The surface covered by this 68-residue minibinder is largely helical, edged by a strand and loops. It belongs to a TnsA endonuclease N-terminal domain-containing protein from the Terrabacteria group. Every structure and outcome here reflects a computer prediction, not a laboratory measurement.

Target sequence: MRRRKEGDFTMMSPSEFEEWAARLNLTEEAKSEIQRIRQSPPSRRVGGGRNNVSGRYSSKKMGATIQFESHKVELPAIYMMEFNDNILEYYDQPPQIKVNYFQSKKDENRKMAYWYTADFFVIEKERAYWVEWKTEEELIKKSQDKPDRYFRKNGRWEFAPGKNYATQFDLDFLVRSNSEIMDTST

Starting binder: QVEDVSFQEFADHLLSRVKEKGESDKLNEAFKFIMRVEEELLKSPGKIPVVNVGGVEYRFRLPKEESQ

Here is the predicted structure of the unmutated complex.
Amino acid sequence: MRRRKEGDFTMMSPSEFEEWAARLNLTEEAKSEIQRIRQSPPSRRVGGGRNNVSGRYSSKKMGATIQFESHKVELPAIYMMEFNDNILEYYDQPPQIKVNYFQSKKDENRKMAYWYTADFFVIEKERAYWVEWKTEEELIKKSQDKPDRYFRKNGRWEFAPGKNYATQFDLDFLVRSNSEIMDTST
Amino acid sequence: QVEDVSFQEFADHLLSRVKEKGESDKLNEAFKFIMRVEEELLKSPGKIPVVNVGGVEYRFRLPKEESQ
């Protein structure tokens, strides 16, 4: 006997979204940002500089096809999100966000801005966040090249421009690496 | 016991079984295992690997589009 009906995805109905947002005490600005993301198709990379690895995952949770470009990083991330009951919804390549950072040149700091696309936007039972997935090697290099933007803090990777953007909505921005999935040795 | 599967069908089935058995602490090991299997499938597209895990035998589907 089946317990659930057809289309067993967990996406929130309009009333469930309102209840979820109220429970988290989200502002109207935060709710609007999240709904914009939920209603947008995935952003695409312009120029197609990386055409050598791509794929599609048919998500039961989302009732939709999820795109990915990295079998080593993004695909395992998709499986983790698909099979984690705390994750209600996840959106690949959410709309770009305008992020700020300071560019250091010979002790002079300049405020810079650019459009940034995270890998996913994730809605959990108790929070929502943008997330960037990269290899540990990529993150180490980025932190050496751009230590004001990428760094470790309290044992976690941070992307300060993304974190600052998310904070205006009382949301989060996470940076995760493949080392969080992989066994260290043996 | 599960024949003619795609990689995603295999992965979904295995991960669902691990989760249904209440073995959530083993989900990370299952993630690592399926990623190793995918790597092998990508390296050897002309071979049909058979994978035995958790008392279940999976037989993978041959690549279908071989015409050029």
């Amino acid at each position: 006997m089946r317990r659930r009906k057809e289309g067993d995805f967990t996406m929130m109905s309009p009333s469930e979204f309102e209840e979820w947002a109220a429970r988290l005490n989200l502002t109207e600005e935060a709710k609007s940002e999240i709904q914009r993301i939920r209603q947008s198709p995935p952003s695409r990379r312009v120029g197609g500089g990386r055409n050598n690895v791509s794929g599609r995952y048919s998500s039961k949770k989302m009732g939709a096809t999820i795109q990915f470009e990295s079998h080593k990083v993004e695909l395992p991330a998709i499986y983790m999100m698909e099979f984690n009951d705390n994750i209600l919804e996840y959106y690949d390549q959410p709309p770009q966000i305008k992020v700020n950072y300071f560019q250091s040149k010979k002790d002079e700091n300049r405020k810079m801005a650019y459009w940034y696309t995270a890998d996913f936007f994730v809605i959990e039972k108790e929070r929502a966040y943008w997330v960037e997935w990269k290899t540990e090697e990529e993150l180490i290099k980025k932190s050496q090249d751009k230590p004001d933007r990428y760094f470790r803090k309290n044992g976690r990777w941070e992307f300060a421009p993304g974190k600052n953007y998310a904070t205006q909505f009382d949301l989060d921005f996470l940076v995760r690496s493949n080392s969080e999935i992989m066994d260290t040795s043996t | 016991q599960v024949e003619d599967v795609s990689f995603q069908e295999f992965a979904d089935h295995l991960l669902s079984r691990v989760k249904e058995k209440g073995e959530s602490d083993k989900l990370n090991e299952a993630f690592k295992f399926i990623m190793r299997v995918e790597e092998e499938l990508l390296k050897s597209p002309g071979k049909i690997p058979v994978v035995n895990v958790g008392g279940v035998e999976y037989r993978f589907r041959l690549p279908k589009e071989e015409s050029q």

The binder's first helix lies against target Tyr57, Ser58, Tyr79, Phe83 and Asp85. Its second reaches target His71, Leu75, Pro76, Tyr79, Met80, Met182 and Asp183. Each candidate makes swaps in the best design so far, initially the starting binder, and is compared with it.

## Candidate 1

Q: Is predicted binding gained or reduced with Asp12Glu + Met35Phe?

A: Reduced. Binder Asp12 hydrogen-bonds to target Tyr57, and binder Met35 rests against target Leu75 and Pro76. Both replacements are larger and may fit poorly, but the complex is too uncertain to tell.

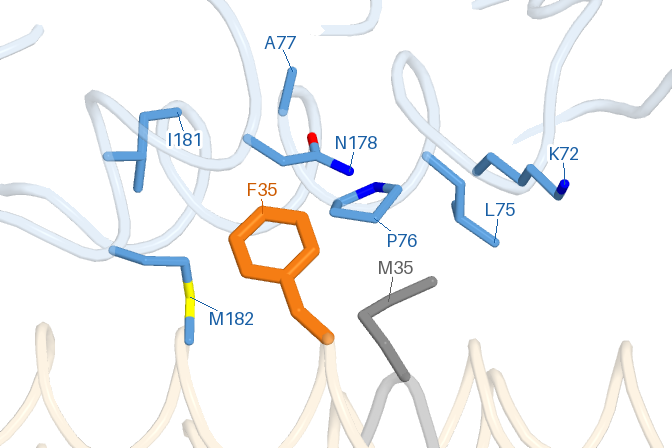
Met35Phe near target Leu75, Pro76 and Met182, with the old side chain gray, the new one orange and target residues blue. Each close-up shows one of several predicted models, with close polar atoms joined by dashes; the text goes by what most predictions agree on, which may be fewer bonds.

## Candidate 2

Q: Is Gln8Val + Phe31Tyr + Glu38Gln predicted to be neutral for binding?

A: No, strongly detrimental, with no reliable placement. Valine cannot reproduce Gln8's side-chain hydrogen bonding to the backbone of target Ser58. Tyrosine brings a hydroxyl toward target Tyr79 and Met80, and glutamine removes the charge beside target His71. Any could contribute.

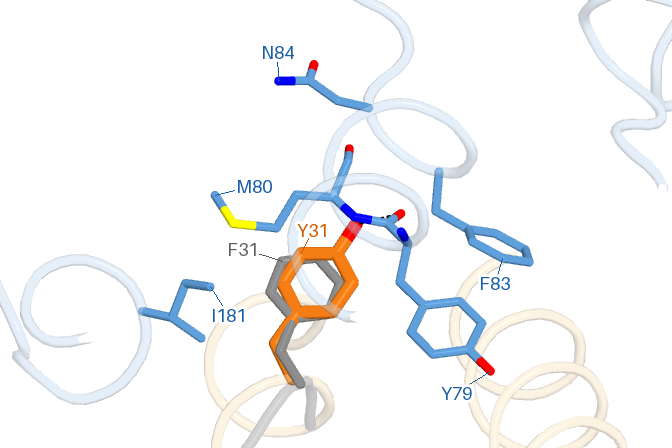
Phe31Tyr near target Tyr79, Met80 and Phe83.

## Candidate 3

Q: Does Asp12Pro + Val53Ala improve predicted binding?

A: No, it declines, and the binder's position becomes uncertain. Proline cannot hydrogen-bond to target Tyr57 and tends to break helices. Binder Val53, in a strand, has no steady target contact, though shrinking it might loosen the fold.

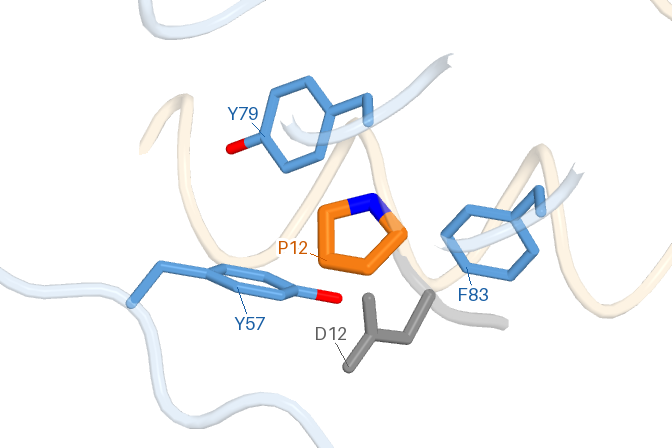
Asp12Pro near target Tyr57, Tyr79 and Phe83.

## Candidate 4

Q: Would you estimate that Lys32Arg strengthens, weakens or preserves binding?

A: Weakens, by this estimate. Binder Lys32 lies along target Met182 and forms a salt bridge with Asp183. Arginine keeps the charge yet yields no dependable arrangement, suggesting that shape matters too.

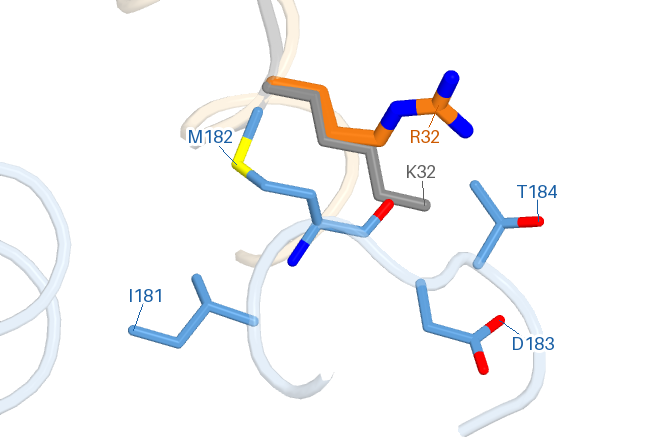
Lys32Arg near target Met182 and Asp183.

## Candidate 5

Q: What is the expected effect of Leu15Phe + Lys19Tyr + Lys32Tyr?

A: Expected to diminish binding greatly. The tyrosines remove the charges that pair with target Asp85 and Asp183, while phenylalanine adds bulk against target Tyr79 and Phe83. Without a credible complex, their effects cannot be separated.

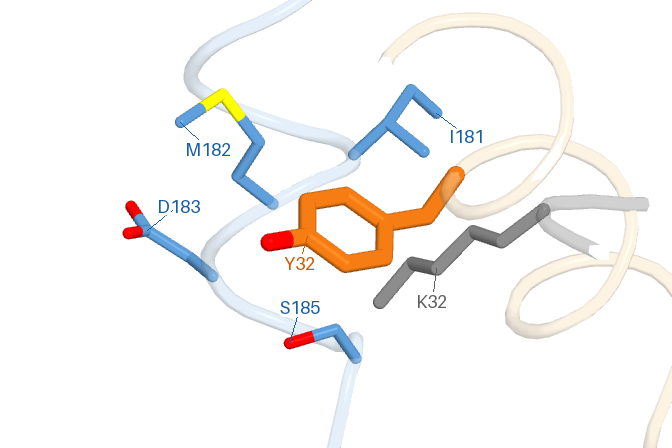
Lys32Tyr near target Ile181, Met182 and Asp183.

## Candidate 6

Q: Would Lys32Arg + Met35Gln outcompete the best design so far?

A: No, it is predicted to lose badly, with no settled placement. Arginine alone costs less, so glutamine probably adds harm by bringing a polar amide to nonpolar target Leu75 and Pro76.

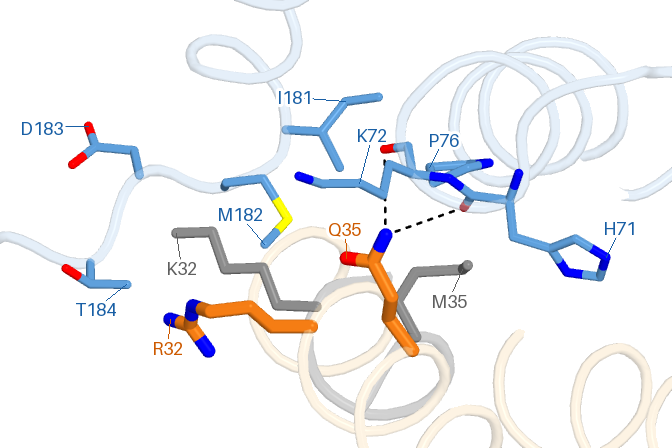
Met35Gln and Lys32Arg near target Pro76, Met182 and Asp183.

## Candidate 7

Q: Is modelled binding gained or reduced with Glu23Lys + Phe31Ile?

A: Gained, and both swaps carry forward. Ile31 keeps phenylalanine's contacts with target Tyr79 and Met80 and adds Pro76 and Ile181. Binder Asn28 now touches target Ile181 and hydrogen-bonds to the Glu180 backbone, while binder Met35 gains target Tyr79 and binder Phe7 loses it.

The smaller, branched side chain may let the second helix settle closer. Loop position 23 has no steady target contact either way, but neither swap is tested alone.

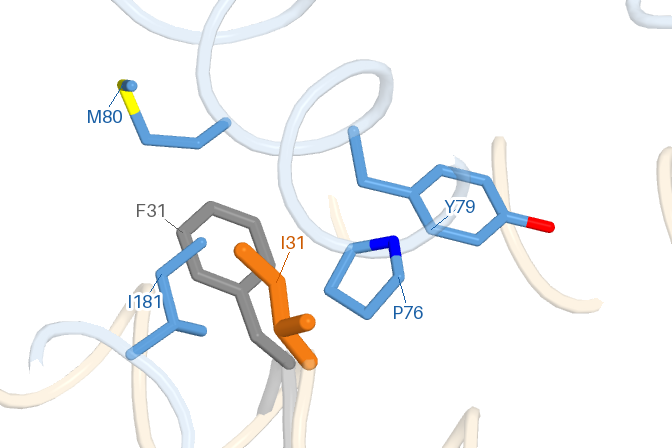
Phe31Ile near target Pro76, Tyr79, Met80 and Ile181.

## Candidate 8

Q: Is Ala11Leu + Glu29Gln neutral in the prediction?

A: No, it is very detrimental, leaving the complex unresolved. Binder Ala11 sits against target Tyr79, where leucine may lack room. Binder Glu29 only grazes target Thr184, making it the less likely cause.

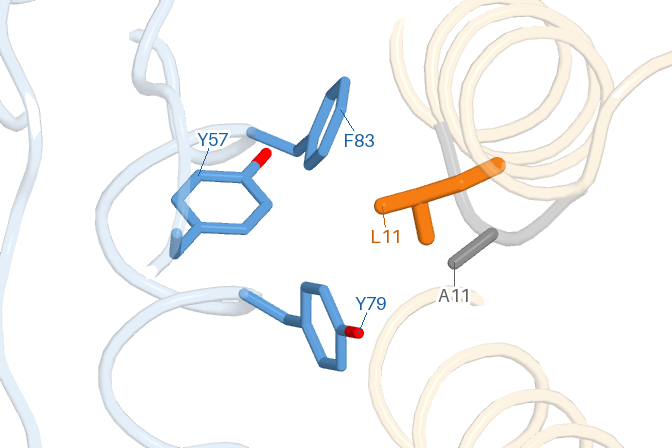
Ala11Leu near target Tyr57, Tyr79 and Phe83.

## Candidate 9

Q: Has computed binding improved with Leu15Tyr + Met35Glu?

A: No, it has declined sharply, and no trustworthy placement emerges. Tyrosine may crowd target Tyr79 and Phe83. Glutamate puts a charge where methionine covers target Leu75, Pro76, Tyr79 and Met182, and burying charge is generally costly.

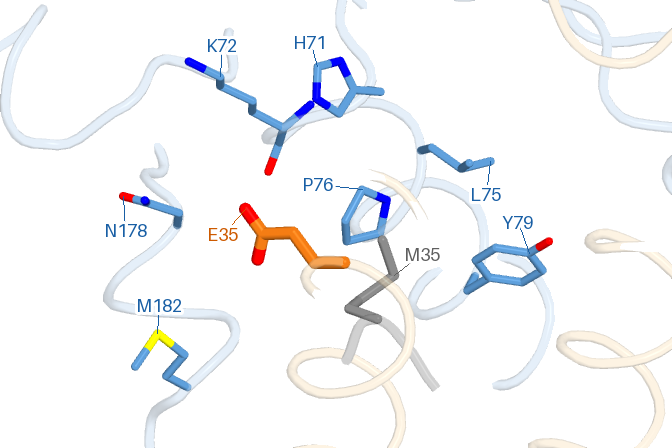
Met35Glu near target Leu75, Pro76, Tyr79 and Met182.

## Candidate 10

Q: Is Leu15Phe estimated to strengthen, weaken or preserve binding?

A: Weaken it. Phenylalanine touches target Tyr79 and Phe83 just as leucine does, so the contacts do not explain the loss. The rigid ring may simply fit less comfortably.

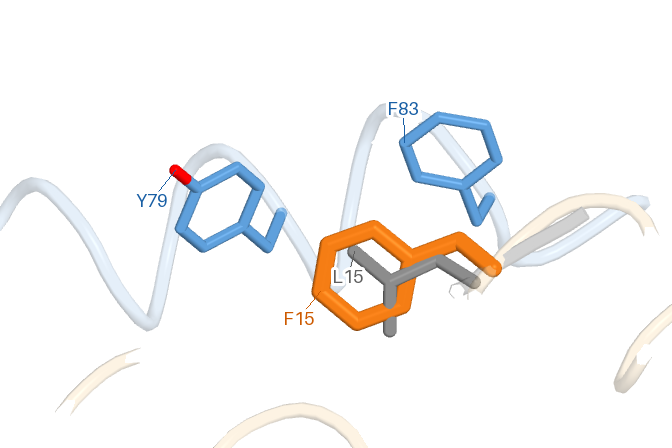
Leu15Phe near target Tyr79 and Phe83.

## Candidate 11

Q: What should we expect from Asp12Asn?

A: It is expected to enhance binding, and it carries forward. Asparagine keeps the hydrogen bond to target Tyr57 and the contact with Phe83, and now also leans against Tyr57. Binder Gln8 gains a hydrogen bond to the backbone of target Arg56. A neutral group of aspartate's size probably suits these aromatic neighbours better than a charge does.

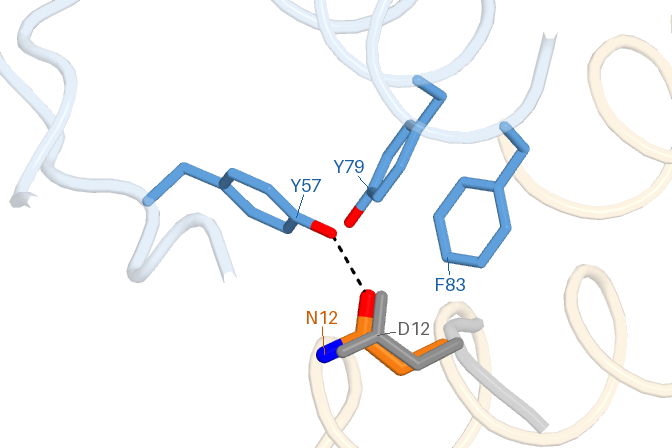
Asp12Asn near target Tyr57, Tyr79 and Phe83.

## Candidate 12

Q: Would Leu15Thr + Leu27Met + Ile34Leu outcompete the best design so far?

A: No, it is predicted to fall far behind, with its position in doubt. Smaller, more polar threonine may cover target Tyr79 and Phe83 poorly. Binder Leu27 also meets target Phe83 and Asn84, and binder Ile34 skims Tyr79, so the cause could be shared.

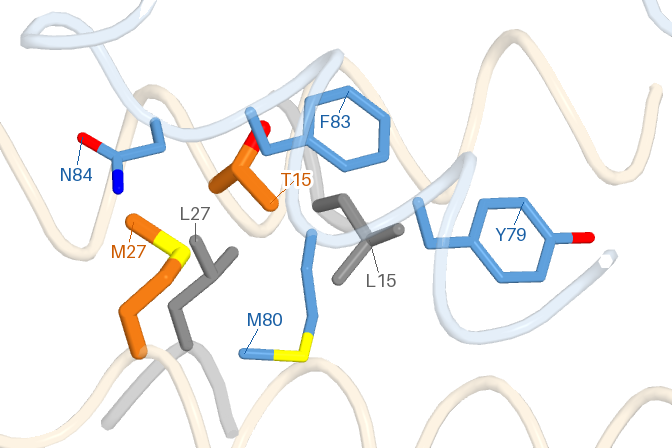
Leu27Met and Leu15Thr near target Tyr79, Phe83 and Asn84.

## Candidate 13

Q: Is predicted binding gained or reduced with Asn28Gln?

A: Neither; it is about unchanged, and Asn28 stays. Asparagine here only brushes the target, whereas longer glutamine touches target Ile181 and hydrogen-bonds to the Glu180 and Ile181 backbones. Binder Leu27 gains target Met80, but binder Gln8 loses its bond to target Ser58, perhaps offsetting the gains.

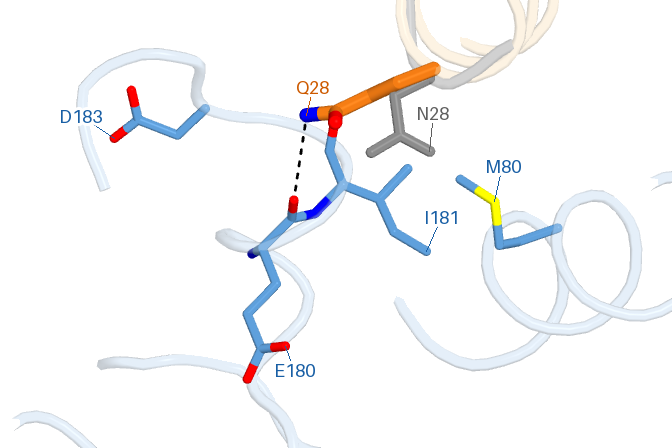
Asn28Gln near target Met80, Glu180 and Ile181.

## Candidate 14

Q: Is Gln8Leu + Lys19His + Glu38His neutral for modelled binding?

A: No, it is heavily detrimental. Leu8 loses the hydrogen bonds to the backbones of target Arg56 and Ser58. His19 trades the salt bridge with target Asp85 for a hydrogen bond, and His38 touches target His71 without bonding to it. Binder Asn12 also loses target Phe83. The polar losses plausibly add up.

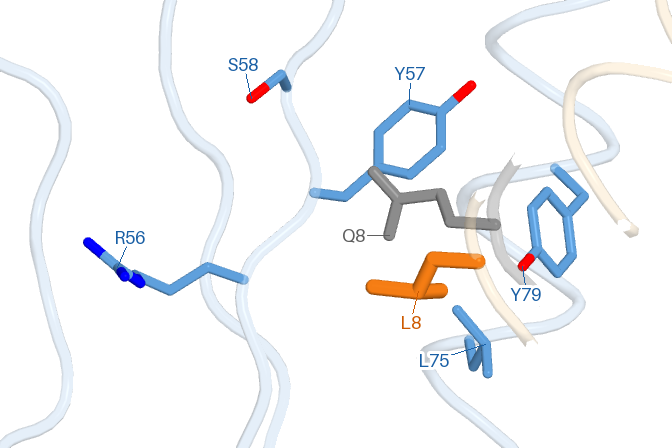
Gln8Leu near target Arg56, Tyr57 and Ser58.

## Candidate 15

Q: Does Phe7Tyr + Lys19Ala bind better in the prediction?

A: No, much worse. Alanine gives up the salt bridge with target Asp85 and scarcely reaches Phe83. The lost charge pair is a likely cause, although binder Tyr7 also has a fainter contact with target Tyr79 than phenylalanine has.

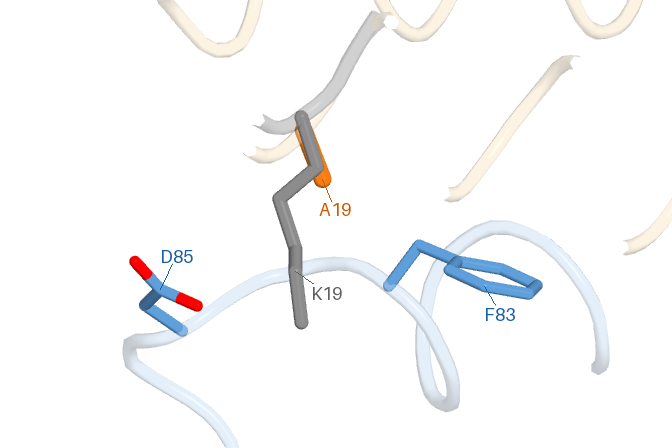
Lys19Ala near target Phe83 and Asp85.

## Candidate 16

Q: By your estimate, does His13Asp + Val18Ile + Gly46Glu strengthen, weaken or preserve binding?

A: Strengthens, by this estimate, and all three carry forward. Positions 13 and 18, in the first helix, and 46, in a loop, have no steady target contact before or after. Binder Gln8 even loses its bond to target Ser58. The contacts leave the gain unexplained; an effect on the binder's own fold is possible.

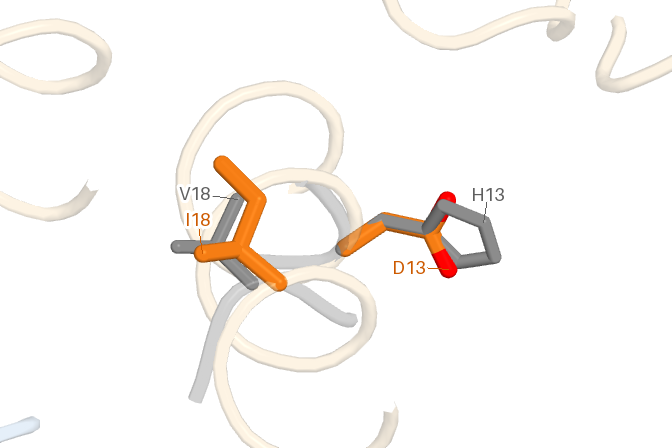
His13Asp and Val18Ile, with no target residue close enough to be drawn.

## Candidate 17

Q: What effect is Met35Asp expected to have?

A: It is expected to diminish binding. Aspartate forms a salt bridge with target Lys72 and still touches Met182, but abandons Leu75, Pro76 and Tyr79. Binder Asn28 also loses target Ile181. The new charge pair apparently cannot replace methionine's nonpolar coverage.

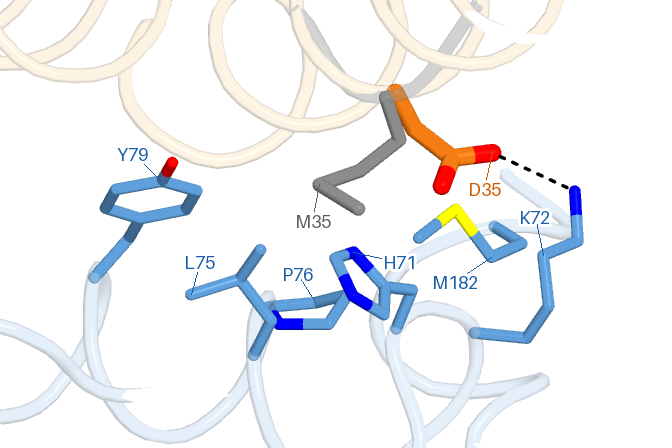
Met35Asp near target Lys72, Leu75, Pro76, Tyr79 and Met182.

## Candidate 18

Q: Would Asn12Ile + Ile31Met + Lys32Met outcompete the best design so far?

A: No, it is predicted to lose by a wide margin, with no convincing complex. Ile12 cannot hydrogen-bond to target Tyr57, and Met32 lacks the amino group for lysine's current bond to the backbone of target Thr184. Flexible Met31 may also fit less snugly between target Pro76 and Ile181. None is isolated.

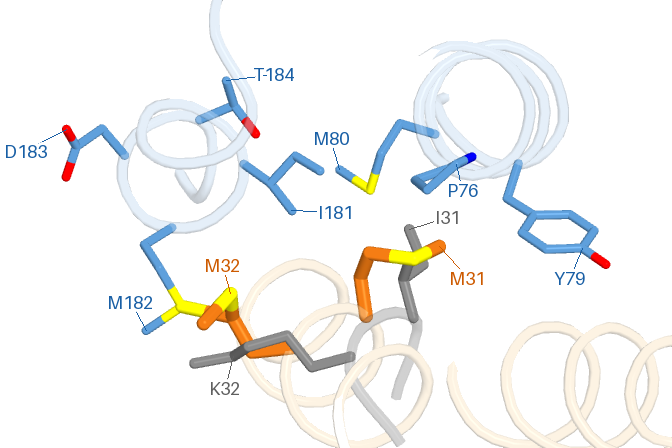
Ile31Met and Lys32Met near target Pro76, Tyr79, Ile181 and Thr184.

## What the target favors

The best design overall is candidate 16, carrying Asp12Asn + His13Asp + Val18Ile + Glu23Lys + Phe31Ile + Gly46Glu. Its interface is confidently modelled, and its predicted binding is far better than the starting binder's.

Final binder: QVEDVSFQEFANDLLSRIKEKGKSDKLNEAIKFIMRVEEELLKSPEKIPVVNVGGVEYRFRLPKEESQ

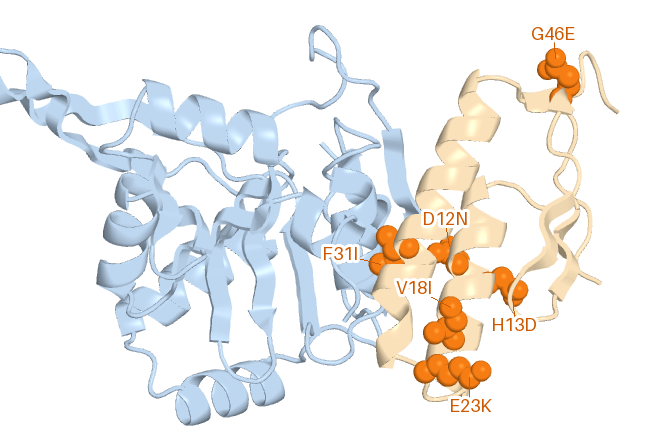
The whole final complex, with the target pale blue, the binder pale orange and side chains that differ from the start as orange spheres.

The predictions favor a closely fitted nonpolar centre. Binder Ala11 and Leu15 meet target Tyr79, while Leu15 and Leu27 cover target Phe83. Binder Ile31 and Met35 span the patch formed by target Leu75, Pro76, Tyr79, Met80, Ile181 and Met182.

Around that centre, they favor polar partners: binder Gln8 for the backbone of target Arg56, neutral Asn12 for Tyr57, Lys19 for Asp85, Lys32 for the Thr184 backbone and Glu38 for His71. Binder position 28 accepts asparagine or glutamine.

Single swaps argue against phenylalanine at binder position 15, arginine at 32 and aspartate at 35. Less certainly, since the evidence comes from combined swaps, the predictions disfavor added bulk at 11, other polar side chains at 35, and losing the rim's hydrogen bonds or salt bridge.